Side-chain changes in a nanobody against a RelE/ParE family toxin

The binder covered a largely helical surface of its target, a type II toxin-antitoxin system RelE/ParE family toxin from Pseudonocardiaceae. Valines and alanines lay there beside charged side chains. All structures and binding outcomes here were predicted from models, and none was measured.

Target sequence: MRQPIWRYYEAPGGGQTAAREIAKELGGDVRLVAKLAGLQDRITSGETLPRDCTPLGDGLVEARLSVQRNEWRLFYAVREDGLVLLALCFAAKKSQTIPRMIKQARKRLAEWDRRV

Starting nanobody: EVQLVESGGGVVQPGGSLRLSCAASGSISRSYVMAWYRQAPGKQRELVALIRIDGLTISADSVKGRFTISRVNAKDTVYLQMNSLRPEDTALYYCYMAYVRGDREFGYWGQGTLVTVSS

Computed backbone of the complex, before any changes:
């Protein structure tokens, strides 16, 4: 009955916010904006497609989208007993390597988890 | 299919305001992005502003602080409030709707409404 909601990582003190980073990465690319919103909606509703998501262990999930020939990754975690989808990192593959994105996402998730 | 009809264009003096409307023939409640584009004579079509289904907006730098995009899903309508208009805002303004089915995006364009800003 209750669906999870998206929340966006925000460092203590507000210096790093995933929402601001994602907005910058999206720019004015309407196609990319639409596809990310659609991917997030499928994750929220539990209606992910094949290849949408790959669990990475320790609660981290890699979500994928492509526009034309470019690929992006969204790293998120499921938290608060399934009620929160925490967006941790979003980047184009050509802009960052996947290991660097995972490292950042894990660092942010560890920080989030210490708040409890 | 969804048809988009723009209205509210016209001739206005610099510093004036206009409100553009885009009425959809079908529901926009599942459209992930609604946007306004514009095209001046001899120029490429450019994004003016977009609004996501969750309310997030992105605007071109040239219109930030002057133009506001909004959507009212119950009316199947998206709006562009245009304030402090300048001659360089003169263009044909197009409504655009994007939705996603599966992992593919689809888009629909309106026919456009003309905005002329002249002194």
């Amino acid at each position: 009955m209750r669906q999870p909601i998206w929340r966006y990582y925000e460092a203590p003190g507000g210096g790093q916010t995933a929402a601001r980073e994602i907005a910058k990465e999206l720019g004015g690319d309407v196609r990319l904006v639409a596809k990310l919103a659609g991917l997030q909606d499928r994750i929220t509703s539990g209606e992910t497609l094949p290849r949408d998501c790959t669990p990475l262990g320790d609660g981290l999930v890699e979500a994928r989208l492509s526009v034309q020939r470019n690929e992006w990754r969204l790293f998120y975690a499921v938290r608060e007993d399934g009620l929160v989808l925490l967006a941790l990192c979003f980047a184009a593959k050509k802009s960052q390597t996947i290991p660097r994105m995972i490292k950042q996402a894990r660092k942010r998730l560890a920080e989030w988890d210490r708040r409890v | 299919e969804v048809q988009l009809v723009e209205s509210g264009g016209g001739v206005v003096q610099p510093g004036g305001s206009l409100r553009l409307s885009c009425a959809a023939s079908g529901s926009i409640s599942r459209s992930y992005v609604m946007a306004w584009y514009r095209q001046a004579p001899g120029k490429q079509r450019e994004l003016v502003a977009l609004i996501r289904i969750d309310g997030l907006t992105i605007s071109a730098d040239s219109v930030k602080g002057r133009f506001t995009i909004s959507r009212v899903n119950a009316k199947d309508t998206v709006y562009l409030q245009m304030n402090s208009l300048r001659p360089e805002d003169t263009a044909l303004y197009y409504c655009y709707m994007a939705y996603v089915r599966g992992d593919r995006e689809f888009g629909y364009w309106g026919q456009g409404t003309l905005v002329t800003v002249s002194s």

Numbering runs sequentially along each chain, with no antibody scheme. Residues belong to the binder unless marked as the target's, which matters because both chains had a V33. Each step was made from, and compared with, the best design so far, called the reference.

The first step combined R52->N in CDR2 with E105->Q in CDR3. R52 had rested on target V33 and A37 and hydrogen-bonded to target Q40, while E105 had formed salt bridges with target R31 and K35. The predicted effect on binding was detrimental. The variant could not be placed reliably on the target. Shortening one side chain and neutralizing the other may both have contributed.

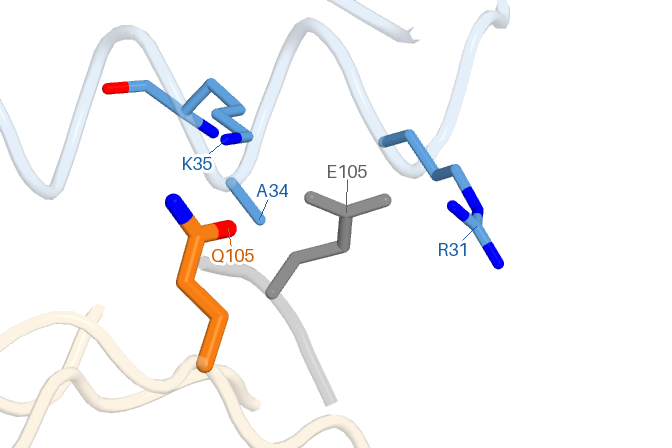
E105->Q beside target R31, A34 and K35, with the old side chain gray, the new one orange and target residues blue. These views use one predicted model apiece and draw its polar contacts as dashes; the text counts only contacts that most of the models share.

The next step tried R52->M and E105->D, again replacing the arginine on target V33, A37 and Q40 and the glutamate paired with target R31 and K35. Versus the reference, this variant was probably the stronger binder, and it became the new reference. M52 kept the nonpolar contacts without the hydrogen bond, D105 bridged to target K35 alone, and D54 gained contact with target Y8. Methionine plausibly suited the hydrophobic surface while aspartate preserved the charge, though their contributions could not be separated.

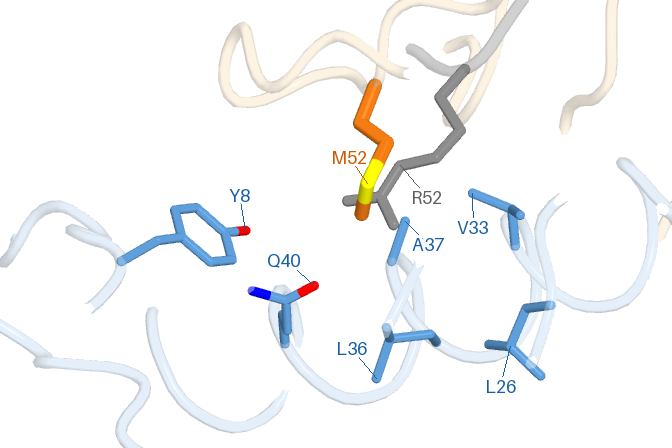
R52->M near target V33, L36, A37 and Q40.

V33->I in CDR1 came with I58->M in CDR2. Binder V33 had sat against target V30, V33 and A34, and I58 against target A23. I'd call the pair a heavy loser for predicted binding. No dependable bound arrangement emerged. Isoleucine's extra carbon may have crowded a close fit, but the methionine could also have been responsible.

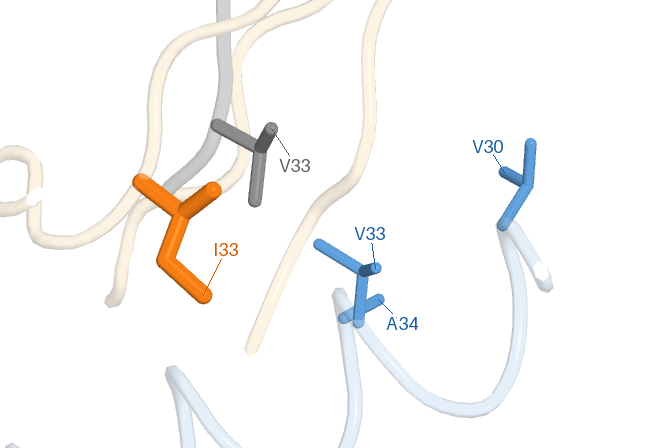
V33->I beside target V30, V33 and A34.

D105->Q, alone, replaced the salt-bridge partner of target K35. In summary, predicted binding went sharply downward. The model settled on no trustworthy complex. Glutamine can hydrogen-bond but carries no charge, so the lysine probably needed an acidic partner.

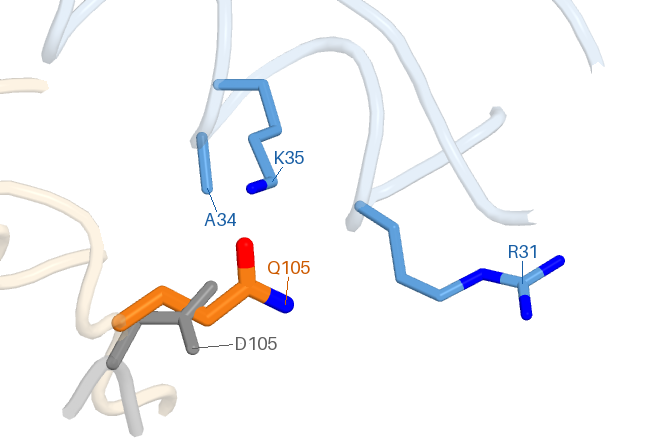
D105->Q beside target R31, A34 and K35.

V33->W and L56->F followed, exchanging the valine on target V30, V33 and A34 and the CDR2 leucine on target Y8 and A19. They seemed to diminish modeled affinity greatly. The nanobody bound in a different orientation, with W33 against target V33, L36, A37 and Q40, and F56 still on target Y8 and A19. The tryptophan was probably too bulky for the valine's place.

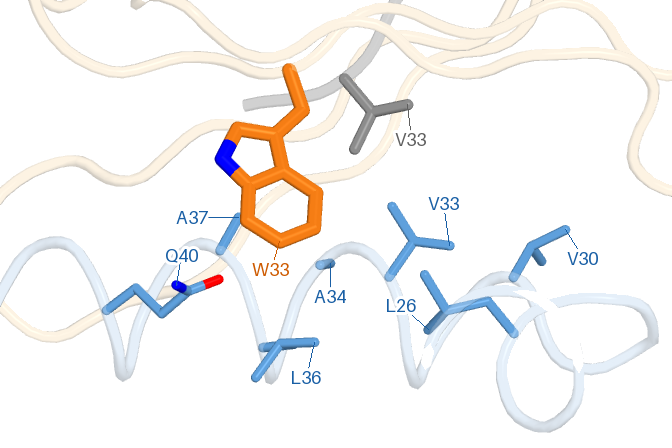
V33->W among target V30, V33, A34, L36, A37 and Q40.

V33->D then changed only the valine that met target V30, V33 and A34. Its predicted effect on binding was strongly detrimental, and the variant's position on the target was uncertain. Burying a carboxylate here would likely strip away its water without offering a compensating charge.

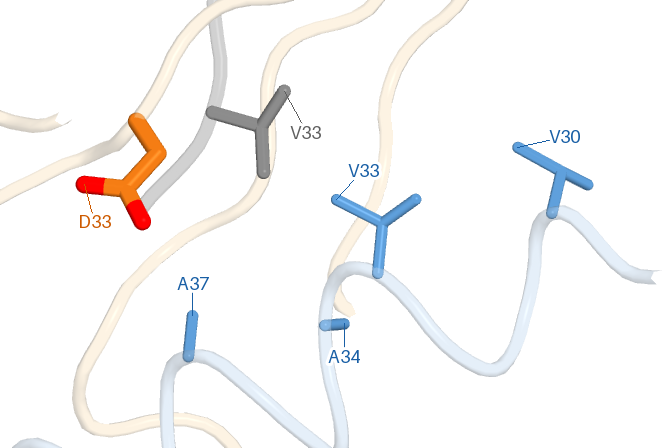
V33->D beside target V30, V33, A34 and A37.

L50->K and L56->I altered the CDR2 leucines that had touched target V30 and V33, and target Y8 and A19, respectively. Versus the reference, this was probably a much weaker binder. It yielded no credible docking. Lysine would have brought charge against the target's valines, although isoleucine's different branching may also have mattered.

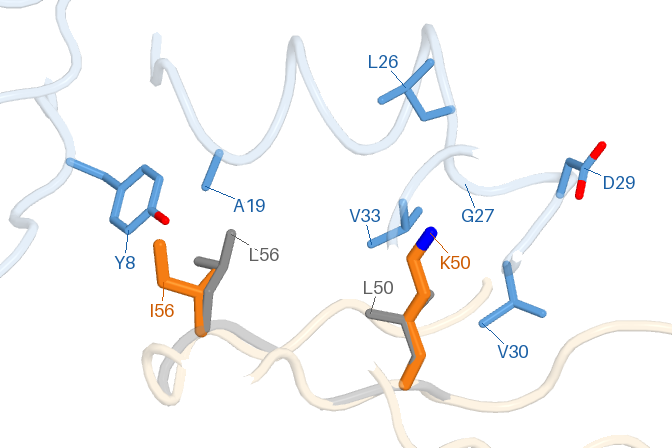
L50->K and L56->I, laid onto the earlier design's pose, near target Y8, A19, V30 and V33.

Y32->H in CDR1 was paired with Y99->F in CDR3. Y32 had lain along target A34, A37, G38 and D41, hydrogen-bonding to the last, while Y99 had no consistent target contact. I'd call this pair a big winner for predicted binding, and both changes entered the reference. H32 kept target A34, A37 and G38 but let go of target D41. F99 remained off the target, and D105 added close contact with target K35. These contacts did not explain so large a gain, and neither change was tested alone.

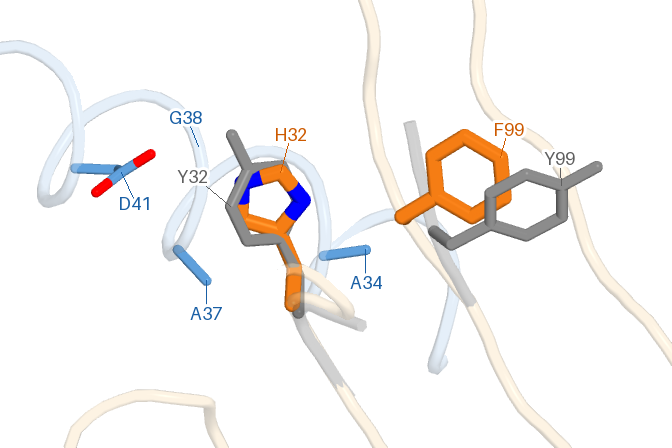
Y32->H and Y99->F, with target A34, A37, G38 and D41.

M52->L and A98->S replaced the methionine on target V33 and A37 and a CDR3 alanine that grazed target V30 and A34. In summary, predicted binding moved steeply downward. The complex could not be modeled with confidence. Branched leucine may have fitted less well than flexible methionine, or serine's hydroxyl may have been unwelcome beside nonpolar residues.

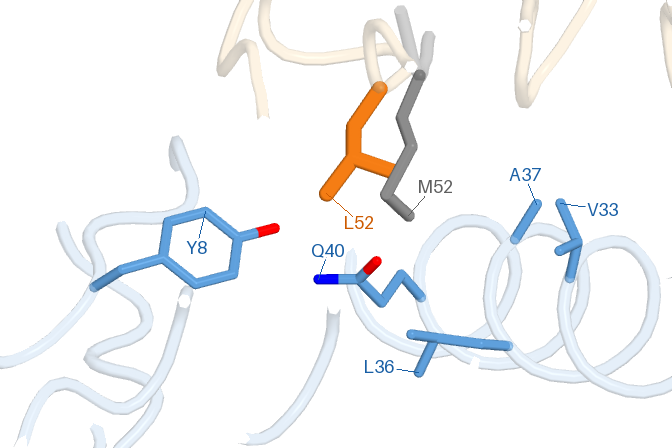
M52->L near target V33, L36, A37 and Q40.

T57->I changed a CDR2 residue with no lasting hold on the target. It seemed to leave modeled affinity about intact, and the reference stayed. I57 made no regular contact either, so its added hydrophobic surface presumably had nothing to cover.

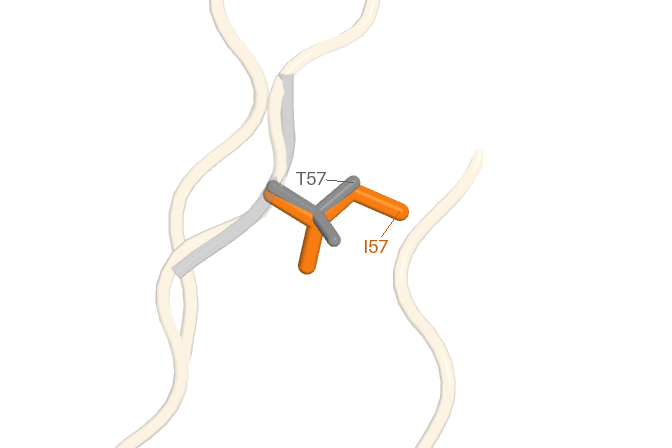
T57->I, with no target residue close enough to be drawn.

I53->P replaced a CDR2 isoleucine that only brushed target A37. The predicted effect on binding was favorable, and the proline joined the reference. P53 sat properly against target A37. CDR1 contacts changed too: R30 formed a salt bridge with target D41 and S31 touched that same residue, while H32 left target A34, A37 and G38. Proline restricts the backbone and may have shaped CDR2 in a way that let its neighboring loop resettle.

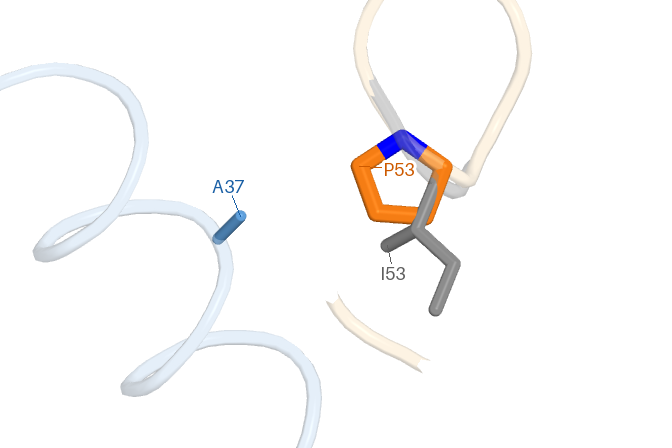
I53->P beside target A37.

D54->S and I58->V shortened two CDR2 side chains. D54 had touched and hydrogen-bonded to target Y8, and I58 had rested on target A23 and G27. Versus the reference, the variant was probably the weaker binder. Both replacements kept those contacts, while V100 gained target A34 and A35 lost target V30. Smaller side chains may have made the same contacts less well, but the cause was unclear.

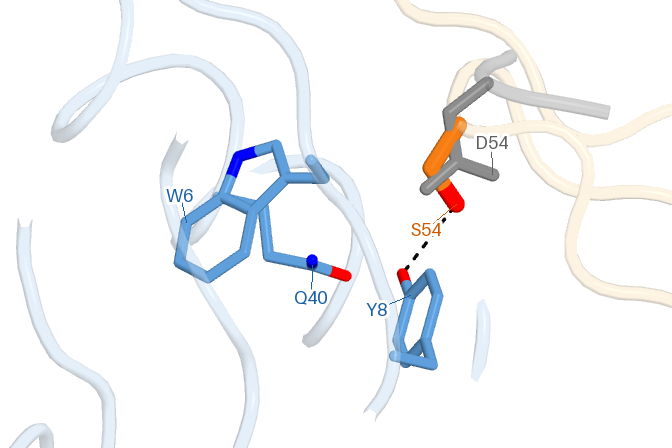
D54->S near target W6, Y8 and Q40.

R30->N and L56->F exchanged the arginine bridging to target D41 and the leucine on target Y8 and A19. I'd call the combination a loser for predicted binding. N30 had no stable contact, whereas F56 kept the leucine's partners. The nanobody shifted, bringing framework Y37 and L47 to target L26 and A23, respectively, but drawing binder V33 off target V30 and A34. Losing the salt bridge and enlarging residue 56 could each have driven this.

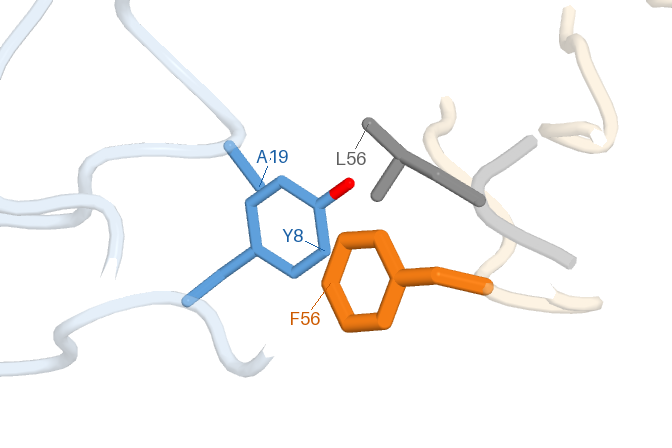
L56->F beside target Y8 and A19.

V33->L was a single change to the valine against target V30, V33 and A34. In summary, predicted binding fell a long way. No reliable bound structure was found. Because leucine is also hydrophobic, the likely problem was size and shape.

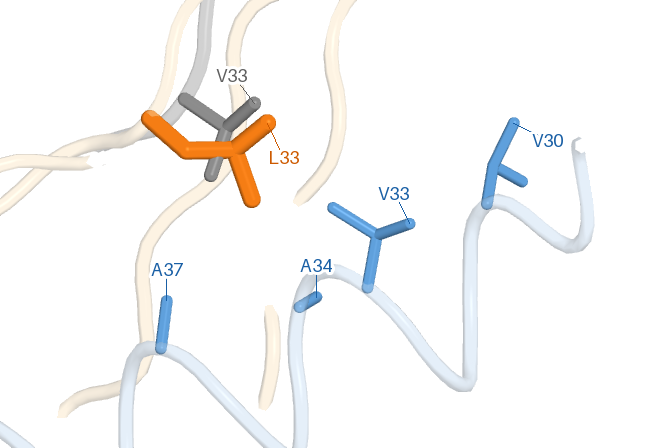
V33->L beside target V30, V33, A34 and A37.

Y96->R and V100->I changed the CDR3 residues touching target V30 and K35, respectively. They seemed to diminish modeled affinity. I100 reached target A34 as well as K35, but R96 only skimmed target V30, which also lost binder V33, A35 and Y37. A charged side chain may have disrupted the nonpolar cluster around that valine, though it was not tested alone.

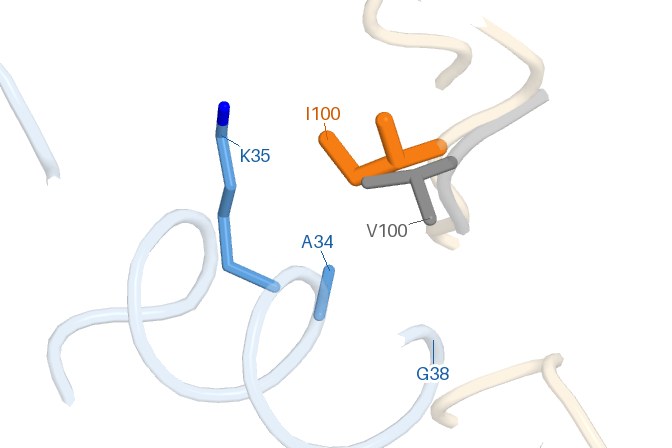
V100->I near target A34, K35 and G38.

L56->N put a polar side chain in place of the leucine on target Y8 and A19. The predicted effect on binding was roughly neutral, so the reference was kept. N56 still touched target Y8 and hydrogen-bonded to the backbone of target W6. The nanobody moved, and Y37 hydrogen-bonded to the backbone of target L26, while R30 and S31 lost target D41. Gains and losses apparently balanced.

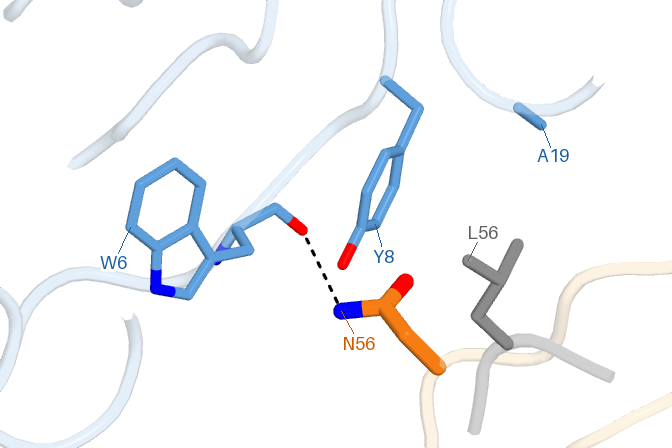
L56->N beside target W6, Y8 and A19.

V33->T and Y96->T replaced the valine on target V30, V33 and A34 and the tyrosine on target V30. Versus the reference, this was probably a far weaker binder, and its placement was unresolved. Threonine resembles valine in shape but adds a hydroxyl, and it is much smaller than tyrosine, so both changes could have weakened the hydrophobic cover of target V30.

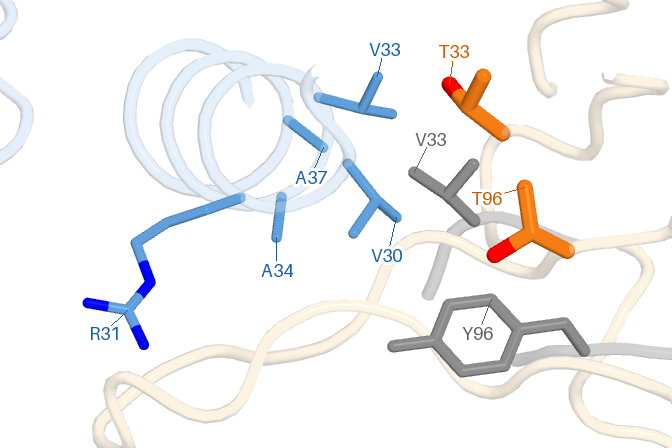
V33->T and Y96->T near target V30, V33 and A34.

R30->K and L56->V altered the salt-bridge partner of target D41 and the leucine on target Y8 and A19. I'd call them a major loser for predicted binding. K30 made no sustained contact despite keeping the charge, V56 touched only target Y8, and A35 and L47 lost target V30. Arginine's reach and broad charged group may have mattered, though the shorter valine clouded that inference.

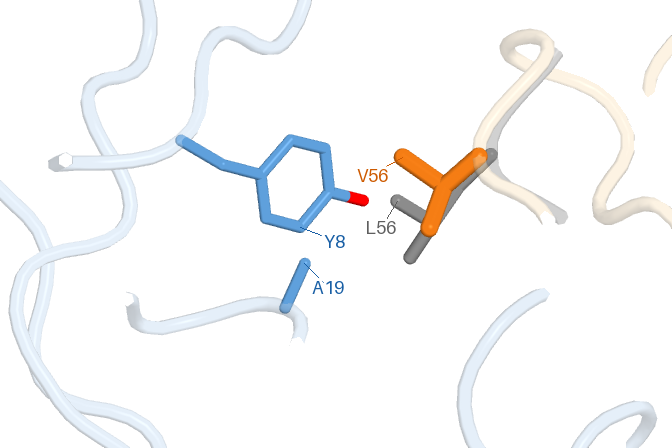
L56->V beside target Y8 and A19.

D105->G removed the side chain that bridged to target K35. In summary, predicted binding dropped sharply. G105 did not engage the target, R30 lost target D41, and binder V33 lost target V30. New contacts from I58 to target L26 and V100 to target A34 did not compensate. As with glutamine, the missing charge was the likely cause, perhaps compounded by a looser backbone.

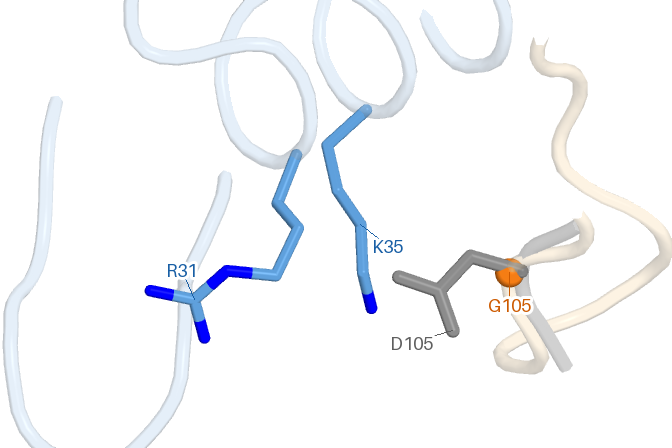
D105->G beside target R31 and K35.

The best design overall carried Y32->H, R52->M, I53->P, Y99->F and E105->D. It had a confidently modeled interface and was predicted to bind far better than the start.

Final nanobody: EVQLVESGGGVVQPGGSLRLSCAASGSISRSHVMAWYRQAPGKQRELVALIMPDGLTISADSVKGRFTISRVNAKDTVYLQMNSLRPEDTALYYCYMAFVRGDRDFGYWGQGTLVTVSS

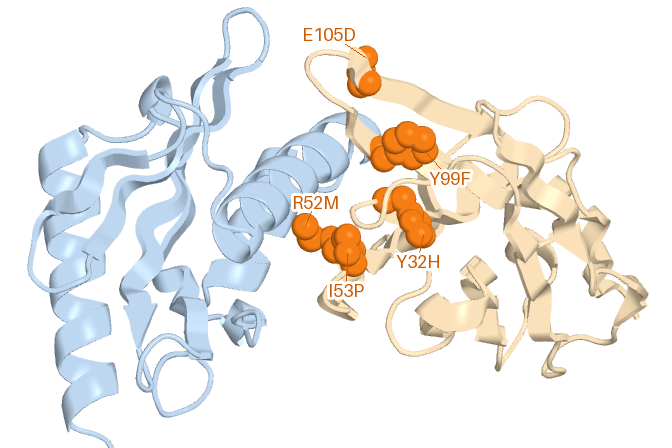
The final complex, with the target pale blue, the binder pale orange and side chains that differ from the start as orange spheres.

For this target, the predictions favor a closely fitted nonpolar center. Binder V33, A35, Y37, L47, L50 and Y96 surrounded target V30, while M52 and P53 covered target A37. They favor valine at binder position 33, where every variant with a larger, polar or charged replacement fared much worse. Around that center they favor an acid at 105 for target K35 and, less certainly, arginine at 30 for target D41. H32 and F99 are favored as a pair, for reasons the contacts left unexplained.

D54, L56 and I58 extended the interface to target Y8, A19, A23 and G27, with asparagine tolerated at 56, and position 57 accepted isoleucine without benefit. The predictions argue against crowding position 33, placing charge against the target's valines, or neutralizing position 105.